Q: How does a nanobody grip a site where greasy strand side chains lie among lysines and polar loops?

A: It has to cover the hydrocarbon without burying charged or polar groups that lack partners. The target here is serine acetyltransferase from the Terrabacteria group. All structures and binding outcomes come from computer prediction, not measurement.

Q: These are the sequences, each numbered sequentially rather than by an antibody scheme.

Target: MSVNSKIGKGLYIGHPFAITINPESIIGENCNIHKGVTIGQENRGKKKGTPSIGNEVWIGINSTIVGNVRIGNDVLISANSFVNFDVPDHSIVIGNPGKIIPKENATKDYINNKYNDTCK

Starting nanobody: QVQLVETGGGLVQAGGSLRLSCAASGNTSSIKIMGWFRQAPGKQRELVAAIIGNSDTYYADSVKGRFTISRDNTKGSVYLQMNSLKPEDTAVYYCAAFAVDESGEEDLYWGRGTQVTVSS

Co-folded model of the target and the binder:
Amino acid sequence: MSVNSKIGKGLYIGHPFAITINPESIIGENCNIHKGVTIGQENRGKKKGTPSIGNEVWIGINSTIVGNVRIGNDVLISANSFVNFDVPDHSIVIGNPGKIIPKENATKDYINNKYNDTCK
Amino acid sequence: QVQLVETGGGLVQAGGSLRLSCAASGNTSSIKIMGWFRQAPGKQRELVAAIIGNSDTYYADSVKGRFTISRDNTKGSVYLQMNSLKPEDTAVYYCAAFAVDESGEEDLYWGRGTQVTVSS
């Protein structure tokens, strides 16, 4: 995890293998990041830059979030999703490319039972 | 572990209908989201429809109004009713389950797939 990233309290990293987080990324509070996740830079076009991720975001195994995109609060990014677009608050994202499904309390049963416990 | 088995594929003429079924076994209580993906030759696997819990549904624009996803609460089975089929719907259809176990480990499970071929 880069010392230059701005990361809120309560980050959970289950297994840190193959996790890549661009140092310019912003990550809010109580986010859960799983193995194989990339939070990366886009170098060209309208989405040039790095992601800004809100609070209560669950990022599933092998998912990719790239570019100057805003991920809102209470967002569940399911396993193997690809995200290079903005995601509103209260959403589930599925697939590659990702598809947004509006859902109140999308992360309720995922994050509320997670604590600061990381695999070595 | 979750095992998924699809049935109901086959050859059908354009304008026809098929009903796909997906039987889940194993640790089915861990399943949060079920869905149907499809993969045409030379293309990436794409999300067709999903059901969250028993009520919230998503459909790809290309199938909206023609396909219906449903779930049998008593059996844990998921169905895809496909009406007004087009040659463009020709693909291998995969059942998928997004499961989070009691330890918080997430997994994405796939069935073996069932071929749907729509002739003109």

Where do they meet?

A: The binder's I33, L47, I52 and Y58 cover a strand surface formed by the target's I92, I94, K99 and I101, while CDR3 reaches the target's W58, Y110 and nearby loops. Every edit is to the binder, and each mutant is built on and compared with the best design so far, the incumbent.

Q: What do G104->S and L108->R do in CDR3?

A: Predicted binding is much weaker. G104 grazes the target's H34 and W58, and L108 rests against its N80. The mutant has no reliable pose, so neither the lost glycine flexibility nor the added charge can be singled out.

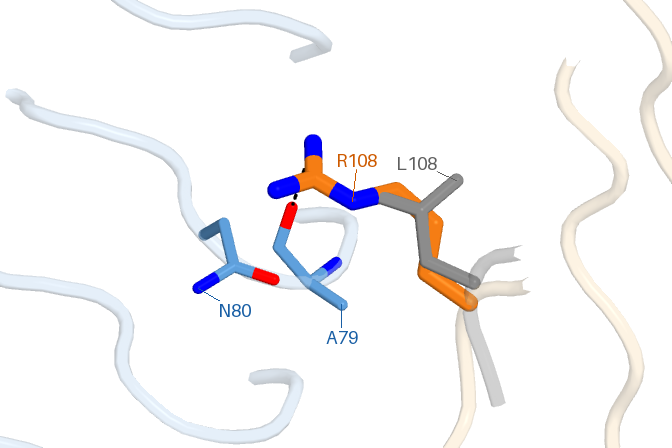
L108->R near the target's A79 and N80, with the old side chain gray, the new one orange and target residues blue. These views use one predicted model apiece and draw its polar contacts as dashes; the description keeps to bonds found in a majority of the models.

Q: And G104->N with L108->Q?

A: Predicted binding is essentially unchanged. N104 hydrogen-bonds to the target's H34, W58 and Y110 backbone, and Q108 to its N80 and A79 backbone, while the binder's F98 leaves target S78. The new bonds may only repay the cost of taking these amides out of water. The incumbent stays.

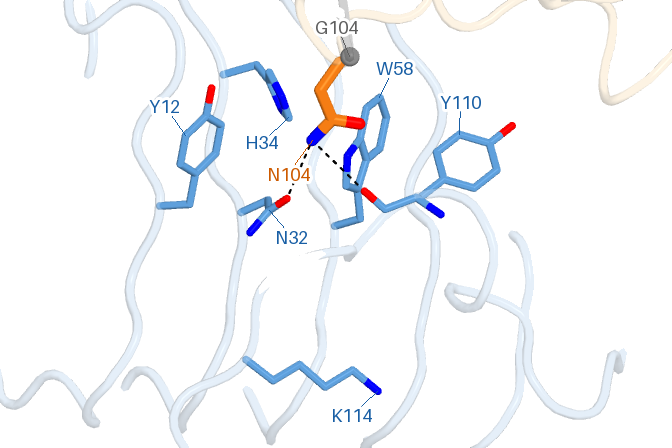
G104->N with the target's H34, W58 and Y110.

Q: What about E106->V, also in CDR3?

A: It scores far below the incumbent, with no dependable pose. E106 lies against the target's W58. Valine might seem to suit an indole ring, but this position may need a polar tip.

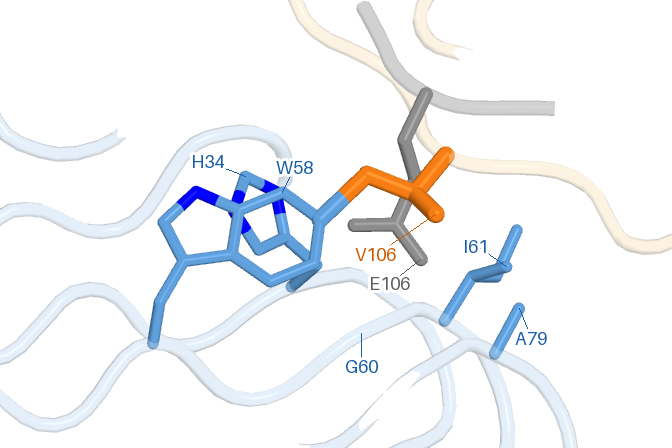
E106->V with the target's W58, I61 and A79.

Q: How does D56->W in CDR2 fare with F98->I in CDR3?

A: The pair is computed to be highly unfavorable. It removes D56's salt bridge to the target's K103 and the ring that F98 sets against target S78 and A79. No convincing pose emerges, and this mutant cannot separate the two effects.

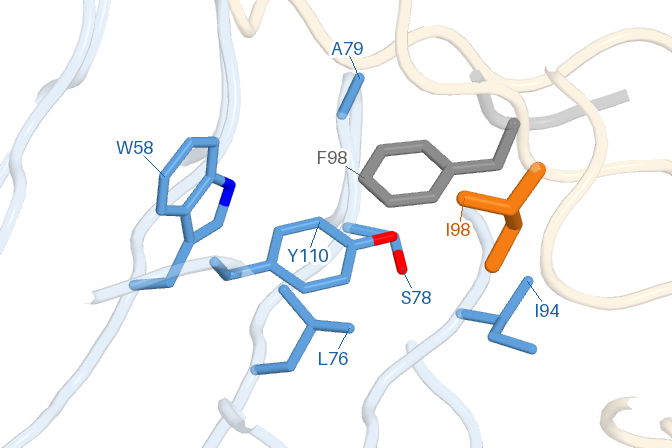
F98->I with the target's W58, S78, A79 and Y110.

Q: Next, I52->Y in CDR2 with E106->L?

A: Predicted binding is sharply reduced, and placement is uncertain. I52 fits against the target's I92 and I101, where tyrosine may be too bulky. Leucine again strips the polar tip from the residue beside target W58. Either could be responsible.

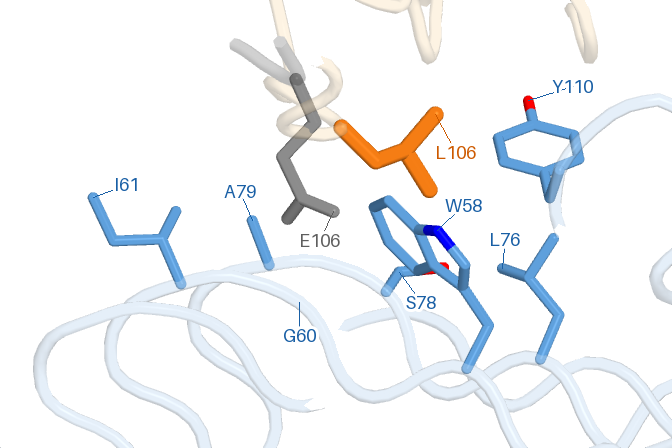
E106->L with the target's W58, I61 and Y110.

Q: What of A50->Q in CDR2 with G104->D?

A: This mutant falls far below the incumbent and lacks a credible pose. A50 only brushes the target's I94, and G104 its H34 and W58. An amide beside hydrocarbon or a new charge beside the rings could each be costly.

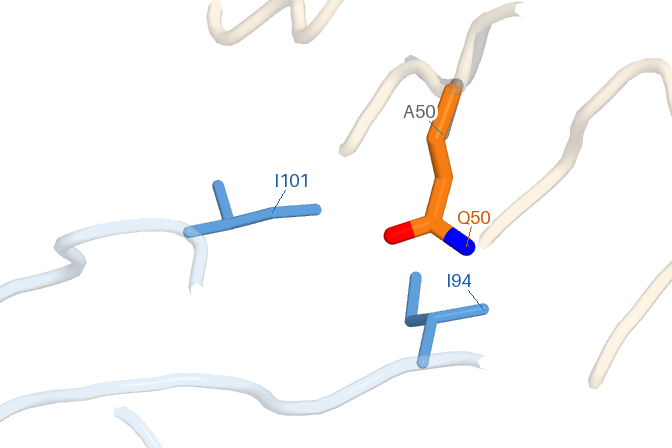
A50->Q near the target's I94 and I101, with the mutant overlaid on the earlier design's pose.

Q: Does M34->F in CDR1 matter?

A: It scores about level with the incumbent and is not kept. Neither side chain makes lasting contact with the target, probably because this position usually faces the nanobody's core. The binder's L47 slips off target I94 at no evident cost.

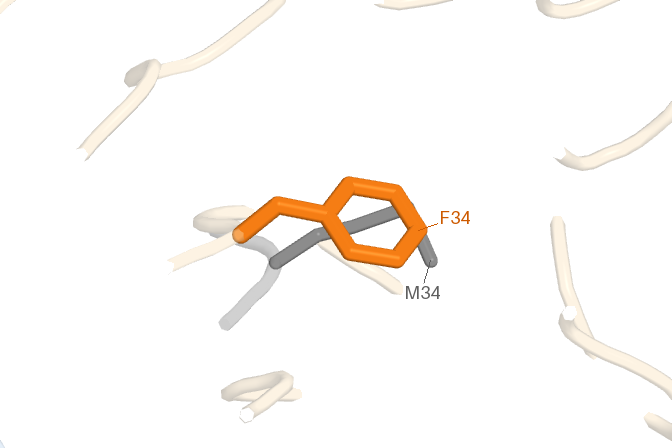
M34->F, with no target residue near enough to draw.

Q: And its neighbor, I33->P?

A: Predicted binding is far weaker, without a trustworthy pose. I33 meets the target's I92 and I94, hydrocarbon against hydrocarbon. Proline has less reach and constrains the backbone, which plausibly spoils that fit.

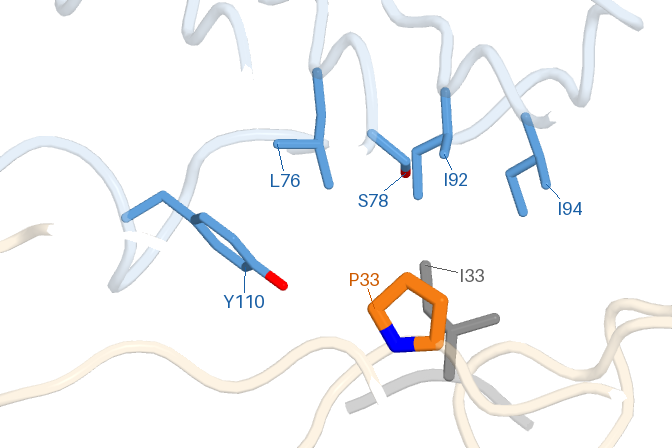
I33->P with the target's L76, I92 and I94.

Q: What happens with E105->R and E106->R in CDR3?

A: The double charge reversal is computed to be very unfavorable. E105 hydrogen-bonds to the target's H15, and E106 leans on its W58. With no settled pose, repulsion from the target's nearby K35 is only a possible explanation.

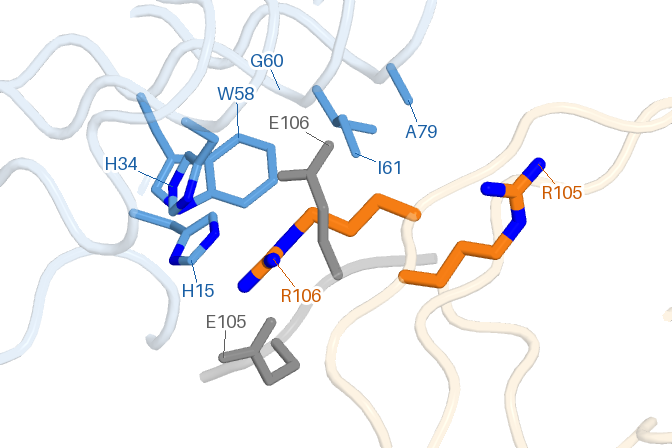
E105->R and E106->R with the target's H15, H34 and W58.

Q: How about Y58->D in CDR2?

A: Predicted binding drops steeply, and the pose is unresolved. The binder's Y58 lies on the target's K99 and I101. Aspartate could pair with lysine, but a broad ring covering hydrocarbon appears to be worth more.

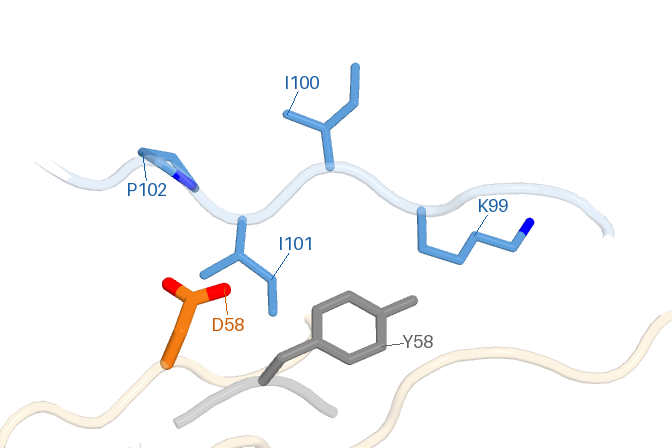
Y58->D with the target's K99, I101 and P102.

Q: And A50->Y alone?

A: It scores far below the incumbent, with no firm placement. Alanine's light touch on the target's I94 might suggest room to fill, but the gap is probably too small for tyrosine.

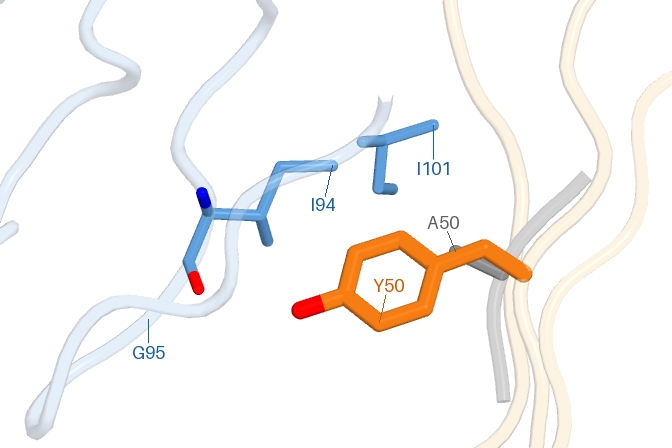
A50->Y with the target's I94, G95 and I101.

Q: What do Y58->L and F98->R do together?

A: Predicted binding is greatly reduced, and no clear pose remains. The binder loses one ring from the target's K99 and I101 and another from its S78 and A79. Flat aromatic surfaces may matter at both, though the pair cannot show which matters more.

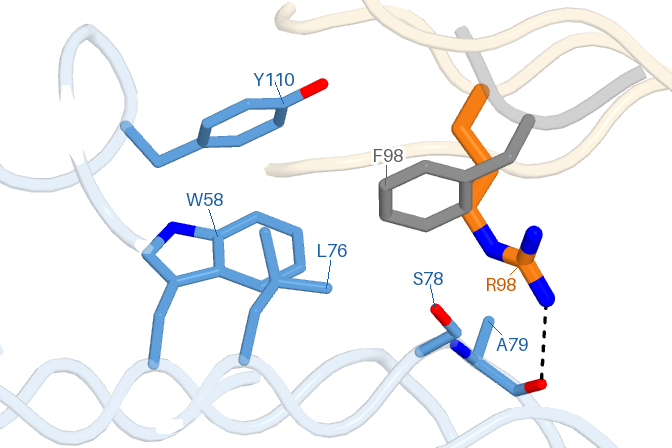
F98->R with the target's W58, S78, A79 and Y110.

Q: What about I33->Y with G104->V?

A: Predicted binding is weaker, with an uncertain pose. Tyrosine may fit the target's I92 and I94 less neatly than isoleucine, while branched valine may restrict the loop beside its H34 and W58.

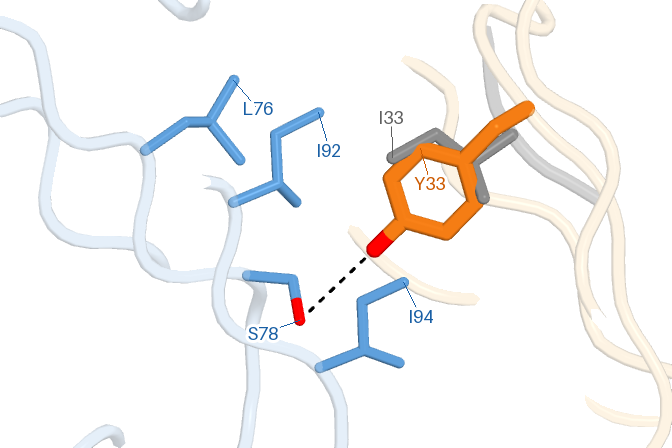
I33->Y with the target's L76, I92 and I94.

Q: And F98->I by itself?

A: The edit is computed to be unfavorable and yields no reliable pose. Isoleucine is still hydrophobic, so the contact with the target's S78 and A79 seems to depend on phenylalanine's shape or reach.

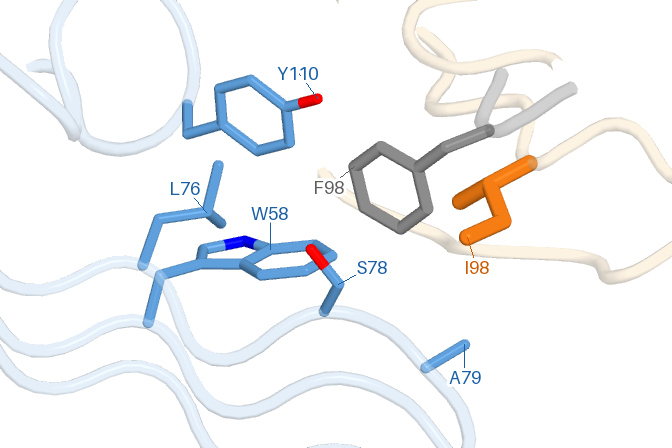
F98->I with the target's W58, S78 and A79.

Q: How does K32->F in CDR1 fare with A50->P?

A: The mutant scores below the incumbent. F32 keeps lysine's contact with the target's Y110 and adds L76, while P50 presses more firmly on target I94. The binder's G104 and E106 also gain contacts, so the visible interface does not explain the decline.

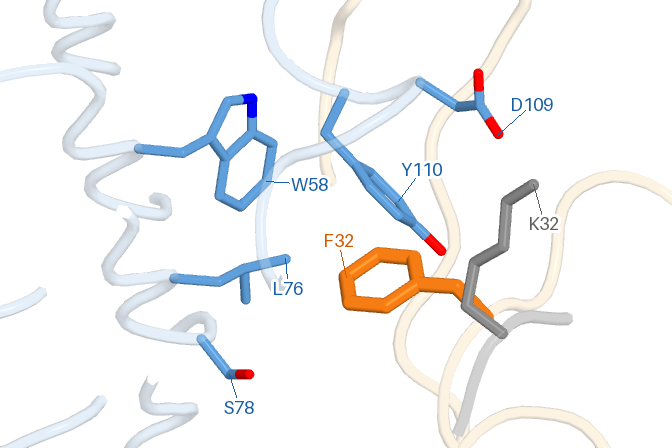
K32->F with the target's L76, D109 and Y110.

Q: What does T28->F do in CDR1?

A: Predicted binding is stronger, and this mutant becomes the incumbent. Neither residue touches the target steadily. Elsewhere, the binder's K32 gains a hydrogen bond to the backbone of target D109, E106 packs against and hydrogen-bonds to target Y110, and I33 leaves target I94. The effect looks indirect, perhaps through the shape of CDR1.

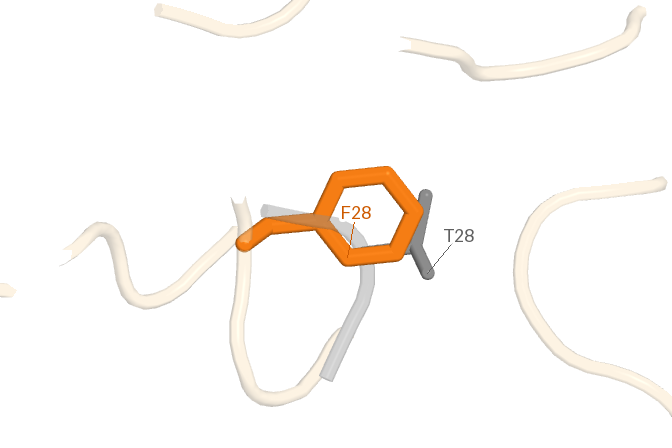
T28->F in the superimposed binders, with no target residue near enough to draw.

Q: With F28 in place, what of D56->W and E106->D?

A: Predicted binding is improved, and both edits are carried forward. W56 gives up the salt bridge to the target's K103 but packs against that lysine and I101, plausibly covering their hydrocarbon with its ring. The shorter D106 keeps target W58 and lets go of Y110. The binder's framework F37 now meets target I94 and G95, while L47 leaves I94, F98 leaves target A79 and K32 loses its new hydrogen bond. Neither edit can be credited alone, but tryptophan at 56, earlier paired with F98->I, is acceptable in this setting.

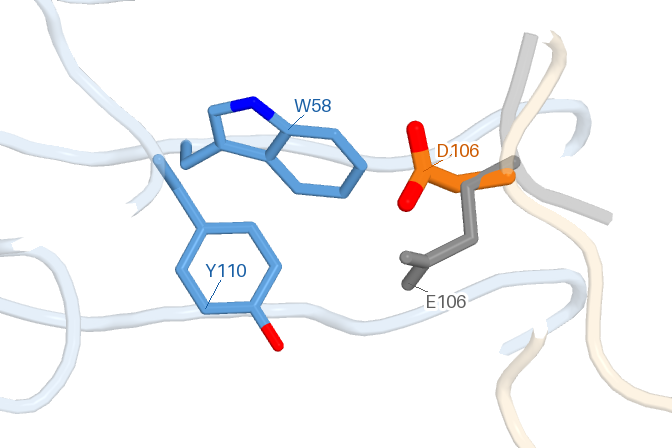
E106->D with the target's W58 and Y110.

Q: And then D106->S?

A: Predicted binding is about the same, so D106 stays. Serine only skims the target's W58 and I61, while the binder's I33 regains target I94. Negative charge at 106 therefore seems dispensable when a small polar group replaces it.

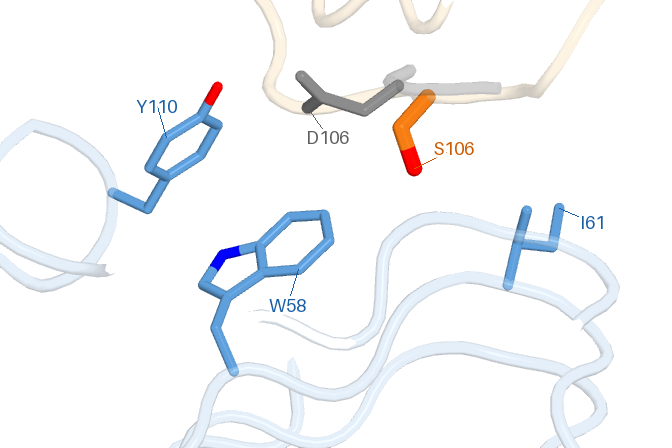
D106->S with the target's W58, I61 and Y110.

Q: What about I52->H in CDR2?

A: It scores far below the incumbent, with no dependable pose. I52 now lies against the target's I92 and K103. A polar ring probably suits that spot poorly, consistent with the earlier mutant containing tyrosine there.

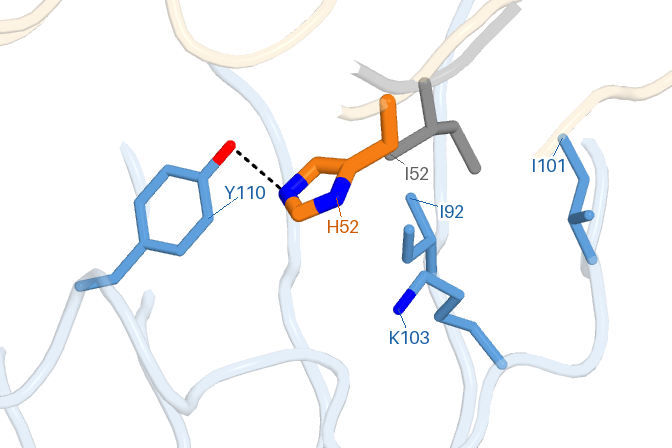
I52->H with the target's I92, I101 and K103.

Q: Which design is best overall?

A: The one carrying T28->F, D56->W and E106->D. Its predicted binding is much stronger than the starting nanobody's, and its interface is modelled with confidence.

Final nanobody: QVQLVETGGGLVQAGGSLRLSCAASGNFSSIKIMGWFRQAPGKQRELVAAIIGNSWTYYADSVKGRFTISRDNTKGSVYLQMNSLKPEDTAVYYCAAFAVDESGEDDLYWGRGTQVTVSS

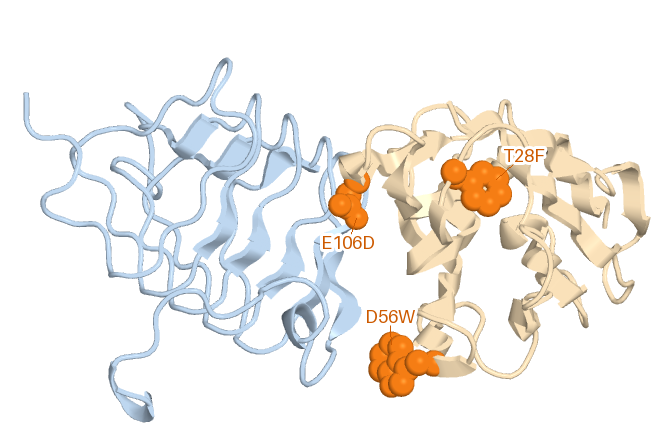
The final complex, with the target pale blue, the binder pale orange and side chains that differ from the start as orange spheres.

Q: What does this target want from a binder?

A: On its strands, the predictions favor well-fitted nonpolar cover: isoleucines at binder positions 33 and 52 against target I92, and aromatic rings at 56 and 58 over target I101, P102 and K103. The binder's F37, L47, L108 and W110 extend that cover across target I94, G95 and K99. Position 50 does best as alanine, and phenylalanine at 28 appears to help from outside the interface.

Around the target's W58, S78 and Y110, they favor phenylalanine at binder position 98, with K32 also on Y110 and a polar, nonbasic residue at 106 beside W58. In the final model, the binder's E105 forms a salt bridge with target K35, and D107 hydrogen-bonds to target N80.

The predictions argue against proline at 33, histidine at 52, bulk at 50, losing the rings at 58 or 98, valine at 106, and arginines at 105 and 106 together. Extra contacts alone do not ensure stronger predicted binding.